User: What is the target, and where does the nanobody sit on it?

Expert: It is a bacterial YCII-related domain-containing protein, possibly just one domain of it. The site combines a helical face with neighbouring strands and loops. Everything said here about binding is a computed estimate from modelled structures, with no experimental test behind it.

User: Here is the target: MEKLKLIWDFRGPDSEKIALHHEIHLKEYASAKGLNAPLTGVESQSEDFALAYLVVDKDAMKPVRDDLKPHRGQLFT

And the starting nanobody, numbered sequentially rather than by an antibody scheme: EVQLVESGGGLVQPGGSLRLSCAASGVTGDILFMGWFRQAPGKGREFVATHPSSKSFTRTNYADSVKGRFTISRDNAGNSVYLQMNSLRAEDTAVYYCLFVLTSPNPSRGNQLYWGQGTQVTVSS

The two are predicted to dock like this:
């Protein structure tokens, strides 16, 4: 079963705090939509760059992408 | 270039009210969300409230410590966000910063964070 990591990049001061806030929204969305085994997280890349992510099944990607408009996606392994 | 101007801070007694305003100029992309964070002396910035600008974020969010007392709103015609603060307490004393999170005009660059300069709120008898 292929999974995709949908990613939101945040750039600027306190980007990690904003990514963490966005992750809370991603968790609420995943629960409300009943997504299968969702995974969320935050990665701090530097002082001024962090990302939040949501991992979804490939067949759920399009509706989630249209709702949430992530910047990019990666295959999740 | 995006510039944010906060106003409405001041000194108020416990139980009082203040209304903060933040006007954005130079906005060239879509707004993902906007909101208010605050910073007390010696602490990091903490979340207060956010207002969605995307259909995918269908509700306003508040920190637990301010729920029922603070209300965030926005101007539909412009790039302004407001924070109505009621039933103020001493622990609400902080510098309040507005935040706009904008999508880049270049779709490959991600979201850009823009912070205001801050407005002081002091709650003291």
């Amino acid at each position: 079963m292929e999974k995709l990591k949908l990613i939101w990049d945040f750039r600027g001061p306190d980007s990690e705090k904003i990514a963490l806030h966005h992750e809370i929204h991603l968790k609420e969305y995943a629960s409300a939509k009943g997504l299968n085994a969702p995974l969320t997280g935050v990665e701090s890349q530097s002082e001024d760059f962090a990302l939040a992510y949501l991992v979804v099944d490939k067949d759920a990607m399009k509706p989630v992408r249209d709702d949430l408009k992530p910047h990019r996606g990666q295959l999740f392994t | 270039e995006v510039q944010l101007v906060e106003s409405g801070g001041g000194l108020v007694q416990p139980g009082g009210s203040l209304r903060l305003s933040c006007a954005a100029s130079g906005v060239t992309g879509d707004i993902l969300f906007m909101g208010w964070f605050r910073q007390a002396p010696g602490k990091g910035r903490e979340f207060v409230a956010t207002h969605p600008s995307s259909k995918s974020f269908t509700r306003t969010n508040y920190a637990d410590s301010v729920k029922g007392r603070f209300t965030i709103s926005r101007d539909n015609a412009g790039n302004s966000v407001y924070l109505q603060m009621n039933s103020l307490r001493a622990e609400d004393t902080a510098v309040y910063y507005c935040l706009f999170v904008l999508t880049s005009p270049n779709p490959s660059r991600g979201n850009q964070l823009y912070w205001g300069q801050g407005t002081q709120v002091t709650v003291s008898s």

The first trial is T50Q/L99M/Q112D/L113W. Binder T50 hydrogen-bonds to target H21, L99 contacts target I18, and Q112 grazes target R11. L113 pairs backbones with that arginine and lies against target F10, G12, S15 and I18. What happens?

Expert: The modelled interface deteriorates sharply, leaving no reliable pose. Tryptophan may crowd the snug leucine site, but no substitution is isolated.

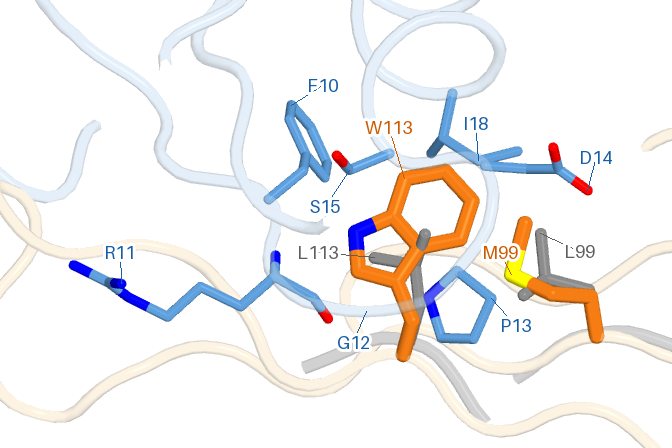
L113W and L99M laid onto the parent's pose near target F10, R11 and I18, with old side chains gray, new ones orange and target residues blue. Throughout, dashed lines are the polar contacts of just the one model drawn; a bond that most other predictions lack is treated as absent in the text.

User: What about N111S? This CDR3 asparagine makes backbone hydrogen bonds with target D9 and R11, touches F10 and hydrogen-bonds to H71.

Expert: Little changes, and the parent stays. Serine keeps the backbone pairing and a bond to target H71, suggesting the asparagine side chain is dispensable.

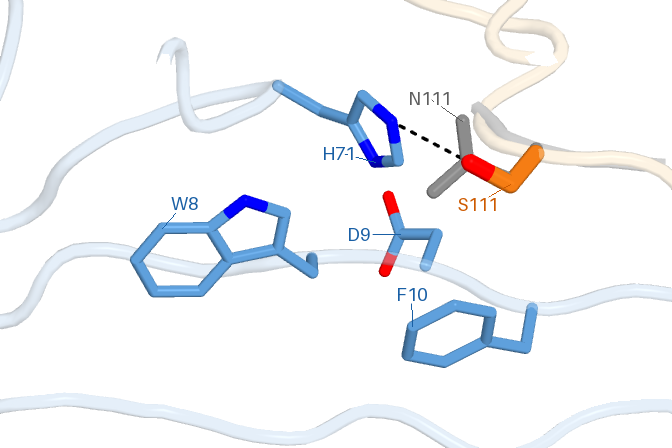
N111S beside target D9, F10 and H71.

User: And L99P, replacing the CDR3 leucine against target I18?

Expert: The modelled interface deteriorates, and its placement becomes uncertain. Proline lacks a backbone NH and may distort the base of the loop.

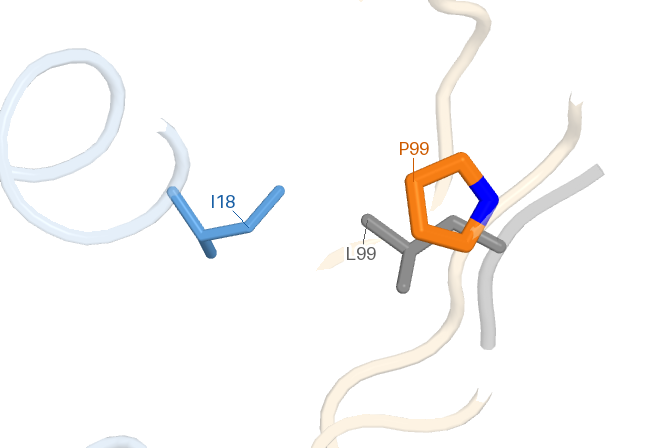
L99P beside target I18.

User: Take F33L/S56G/L99G/N111Q. Binder F33 touches target I18 and H21, while S56 bonds to target D67 and contacts L68. L99 and N111 sit as before.

Expert: A large deterioration follows, with no dependable pose. Three side chains shrink, plausibly removing packing, though their effects cannot be separated.

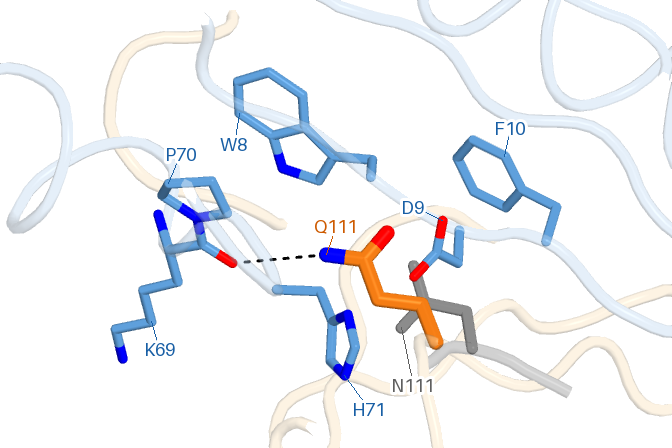
N111Q near target D9, F10 and H71.

User: How does T58S/L102P/R109E/N111P fare? Binder T58 and L102 have no steady contact, R109's backbone bonds to target R11, and N111 pairs with the target strand.

Expert: The modelled interface deteriorates, and no pose is trustworthy. Two prolines and a charge reversal could all disturb CDR3.

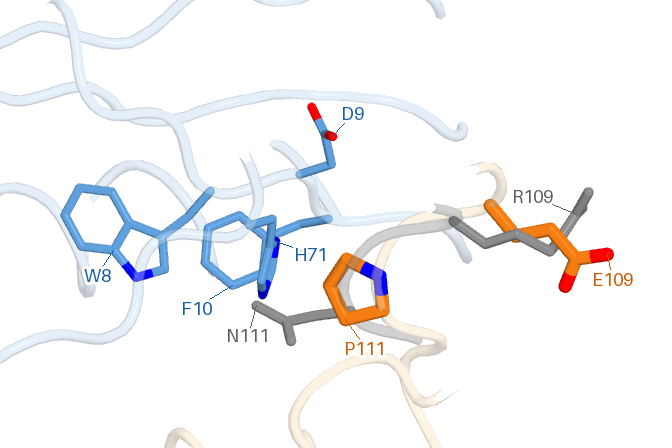
N111P and R109E with target D9, F10 and H71.

User: What does F33Y do, where the CDR1 ring meets target I18 and H21?

Expert: It improves the modelled interface greatly and becomes the parent. Tyrosine lies against target H21, H22 and H25 and hydrogen-bonds to H22. Its hydroxyl probably suits these polar rings in this arrangement.

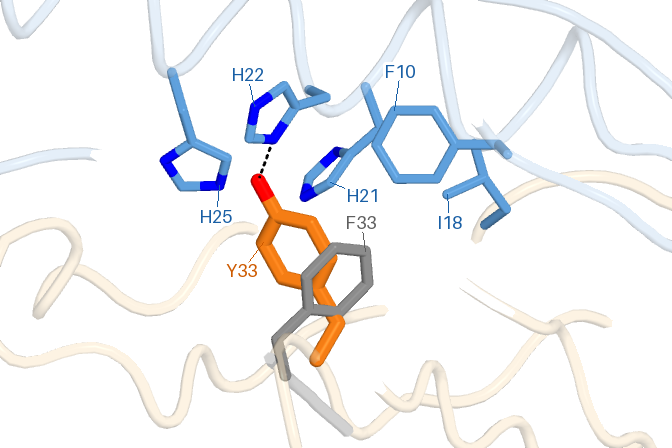
F33Y among target I18, H21, H22 and H25.

User: Now N111P alone? The asparagine still pairs with target D9 and R11 and touches F10 and H71.

Expert: The modelled interface deteriorates badly, with no convincing pose. Proline cannot donate a backbone hydrogen bond, and this parent probably depends on that pairing.

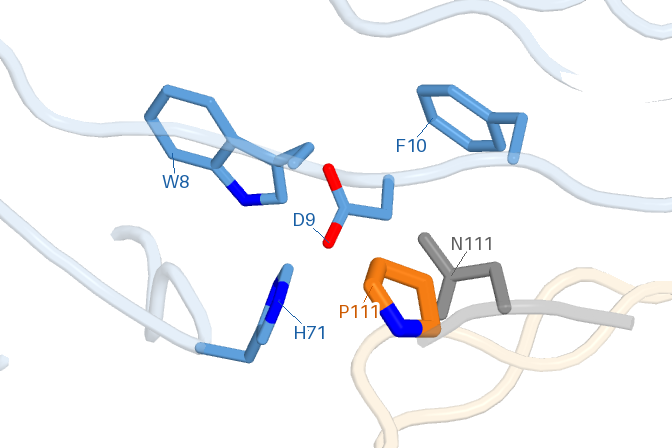
N111P beside target D9, F10 and H71.

User: Consider T50N/S56E/N111V/L113Y. Binder T50 bonds to target H21 and S56 to target D67, while N111 and L113 hold the strand around target F10 and R11.

Expert: The deterioration is steep, and the pose unresolved. Glutamate near target D67 might be repelled and tyrosine might not fit, but neither is tested alone.

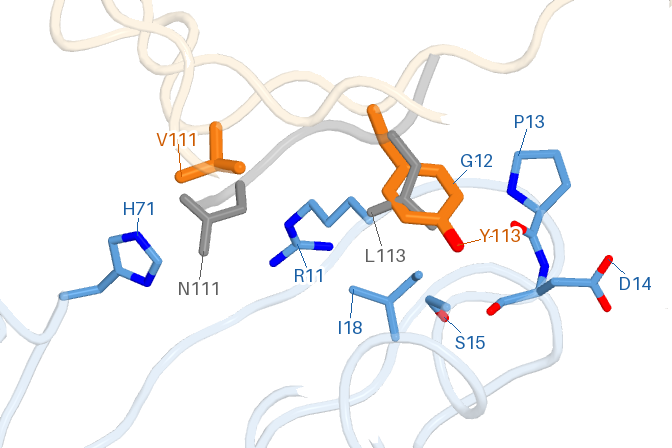
L113Y and N111V laid onto the parent's pose near target R11, I18 and H71.

User: And R109S/N111P/Q112E/L113P? Binder R109, N111 and L113 all bond through their backbones to target R11, which Q112 brushes.

Expert: Here the modelled interface deteriorates severely and has no settled pose. The prolines plausibly break the strand pairing.

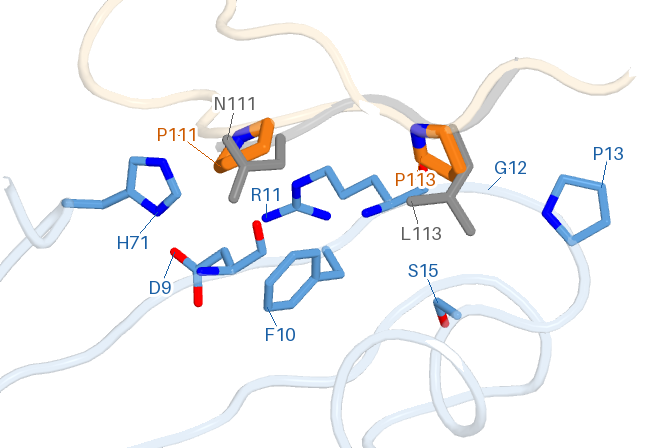
N111P and L113P laid onto the parent's pose near target D9, F10 and R11.

User: What about Y33F/P52F/S108Y/N111P? Binder Y33 sits on the three target histidines, P52 has no steady contact, S108 grazes target R11, and N111 pairs with the strand.

Expert: The modelled interface improves, and all four substitutions carry forward. In CDR2, F52 now covers target H22, H25 and L68, with F33 also on H22 and H25. P111 trades backbone bonds for packing against target W8 and F10, while Y108 only skims target H71. Binder D30 gains a salt bridge to target K69. The new packing may make strand pairing unnecessary, which would explain why proline is now tolerated, but no single substitution can take the credit.

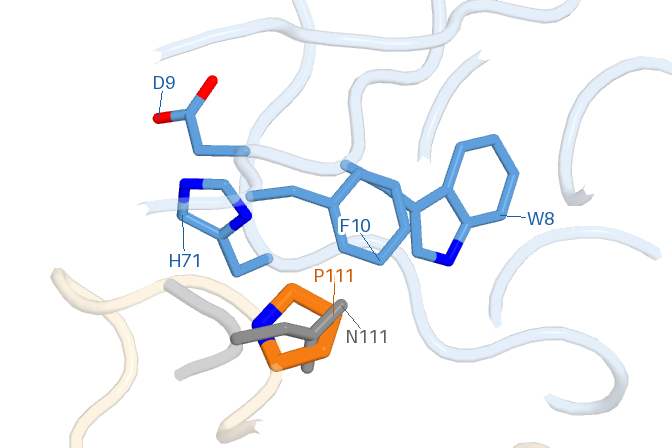
N111P with target W8, D9, F10 and H71.

User: Next is L32F, at a CDR1 leucine touching target H22.

Expert: That brings a large deterioration in the modelled interface. The ring keeps target H22 and reaches W8, but binder P111 loses both W8 and F10. The extra bulk probably displaces CDR3.

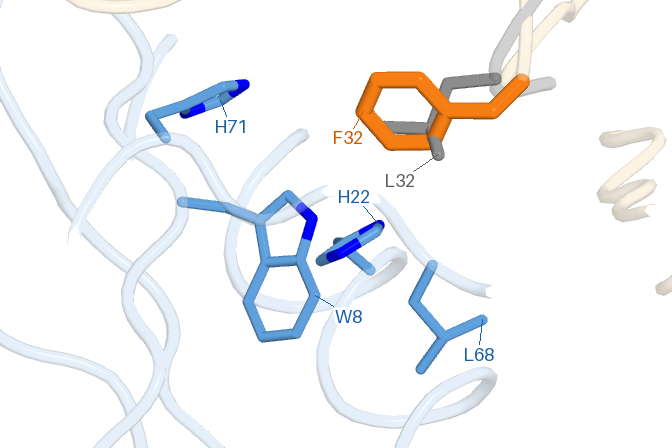
L32F near target W8, H22 and L68.

User: And L99I, again at the contact with target I18?

Expert: The modelled interface holds level, so the parent remains. Isoleucine keeps the contact, as expected from its similar size and hydrophobicity.

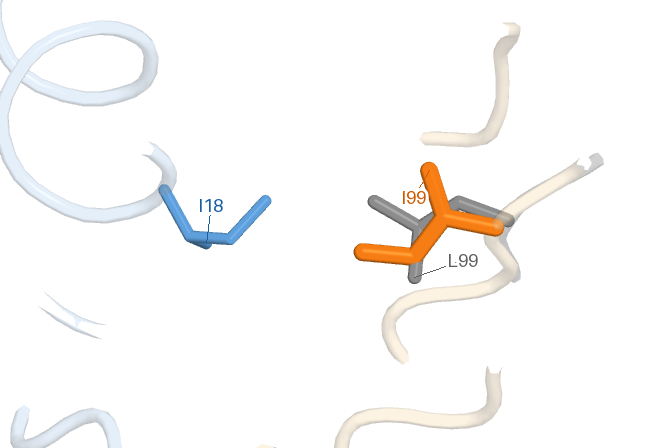
L99I beside target I18.

User: What of P105T, at a CDR3 position without steady target contact?

Expert: The modelled interface improves, making this the parent. Threonine has no steady contact either, so contacts do not explain the gain. Freeing the loop backbone is one possibility.

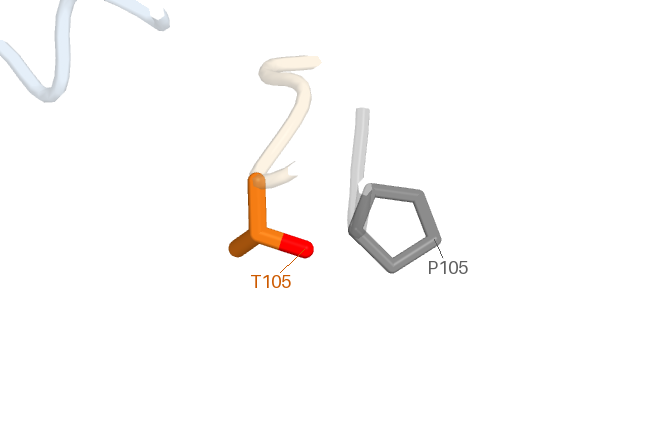
P105T with the earlier binder laid onto the new pose and no target residue close enough to draw.

User: How does F33Y fare in this parent, where the ring touches target H22 and H25?

Expert: This time the modelled interface deteriorates heavily. Tyrosine touches both histidines without its earlier hydrogen bond, and binder F52 loses target H22. With F52 sharing this surface, there may be no room for the hydroxyl.

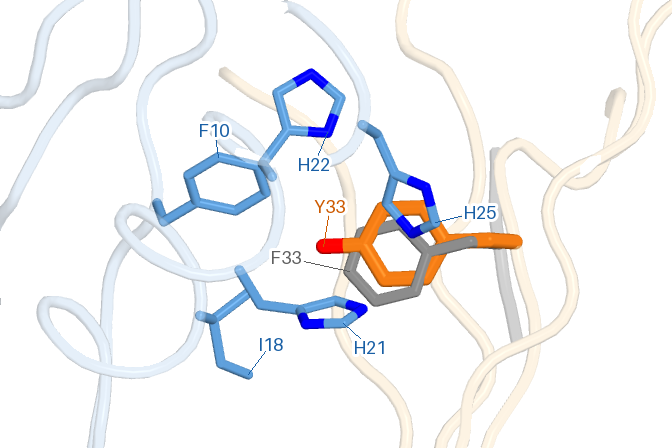
F33Y near target H21, H22 and H25.

User: And T103F, where the CDR3 threonine contacts target K69?

Expert: It is about even, and is not kept. Phenylalanine adds target W8 and H22, but binder L32 loses H22 and T50 loses target H21. The gains and losses seem to cancel.

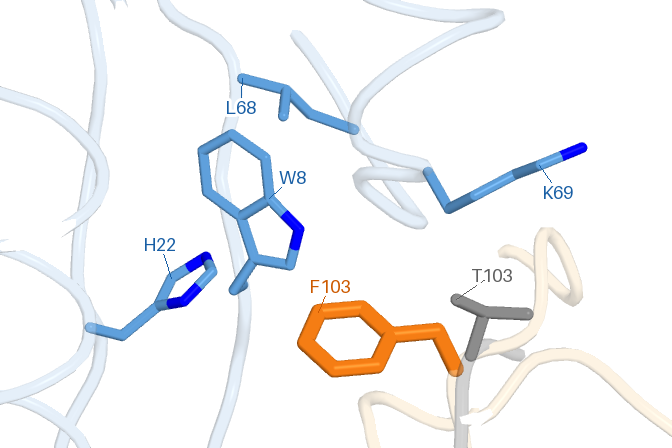
T103F among target W8, H22, L68 and K69.

User: Take T50S/F57R/N106Y/R109Y. Binder T50 bonds to target H21 and H25, F57 rests on target E28, Y29 and A32, and N106 and R109 skim target H71.

Expert: The modelled interface deteriorates drastically, with no credible pose. Losing the ring against the helix may contribute, though the cause is not isolated.

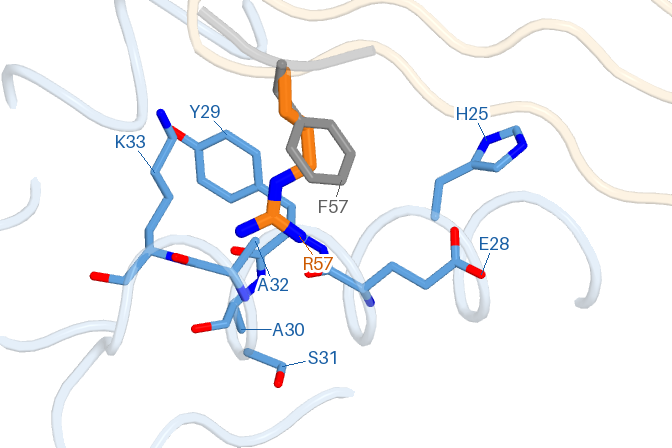
F57R laid onto the parent's pose near target E28, Y29 and A32.

User: What about L99Y? The leucine now only brushes target I18.

Expert: A major deterioration results. Tyrosine does pack against target I18, but binder T50 loses target H21 and P111 loses target F10. The larger ring probably shifts the binder off those contacts.

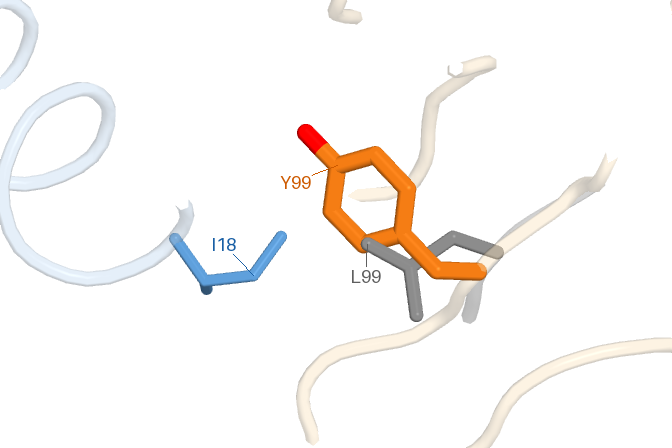
L99Y beside target I18.

User: And P107I, which lightly touches target H71 and R72?

Expert: The modelled interface is essentially unchanged, as is the parent. Isoleucine touches them just as lightly, suggesting a peripheral position.

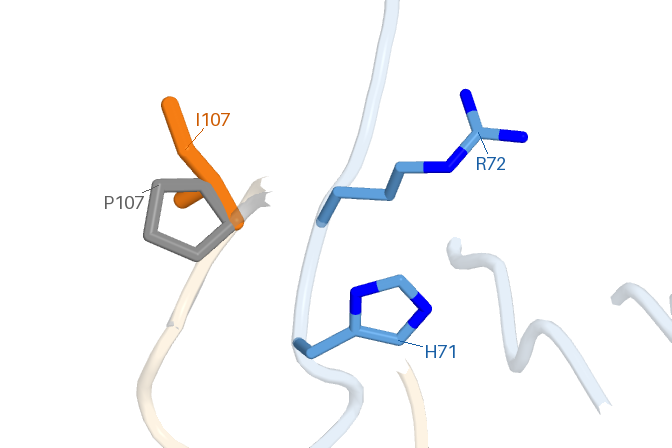
P107I near target H71 and R72.

User: How about R109L, where the arginine grazes target H71?

Expert: There is no clear difference, and the parent stands. Leucine's backbone bonds to target H71, and the charge appears unnecessary.

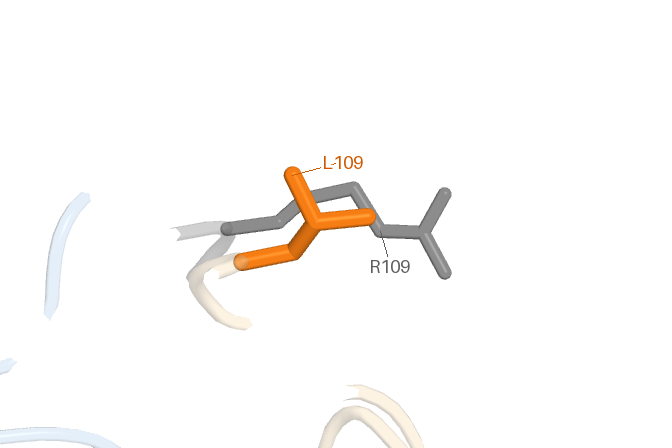
R109L with no target residue close enough to draw.

User: Which design comes out best overall?

Expert: The one carrying P52F/P105T/S108Y/N111P, with F33 restored. Its modelled interface is confidently placed and greatly improved over the start: EVQLVESGGGLVQPGGSLRLSCAASGVTGDILFMGWFRQAPGKGREFVATHFSSKSFTRTNYADSVKGRFTISRDNAGNSVYLQMNSLRAEDTAVYYCLFVLTSTNPYRGPQLYWGQGTQVTVSS

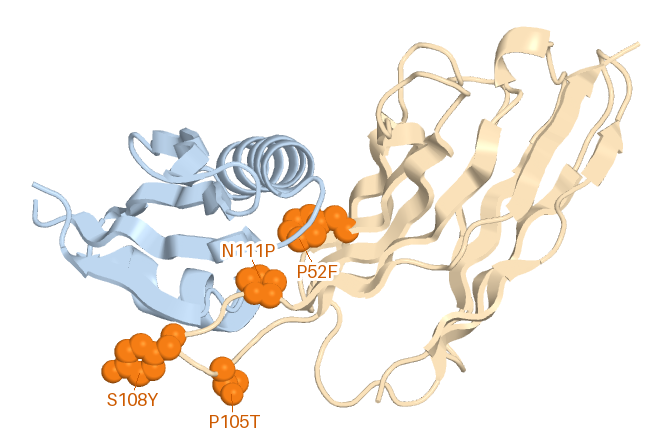
The whole final complex, with the target pale blue, the binder pale orange and side chains differing from the start as orange spheres.

User: So what does this target want from a binder?

Expert: The predictions favor hydrophobic cover for its helical histidines: binder F33 and F52 on target H22 and H25, L32 on H22, and F47 on H21, with the small, polar T50 bonding to H21 and H25. Binder F57 extends the cover to target Y29 and A32. Binder P111 and L113 pack around target F10, while F37, L113 and W115 meet target I18.

Around this core, the modelled polar contacts include salt bridges from binder D30 to target K69 and binder R45 to target D14, plus hydrogen bonds from binder S54 and S56 to target D67. The predictions favor threonine over proline at binder 105, and tolerate leucine at 109 and isoleucine at 107.

They favor keeping binder 32 as leucine and 99 as leucine or isoleucine, avoiding aromatics at both and proline at 99. Context matters too: tyrosine at binder 33 helps before F52 and its accompanying substitutions arrive but hurts afterwards, and proline at 111 is accommodated only in that same combination.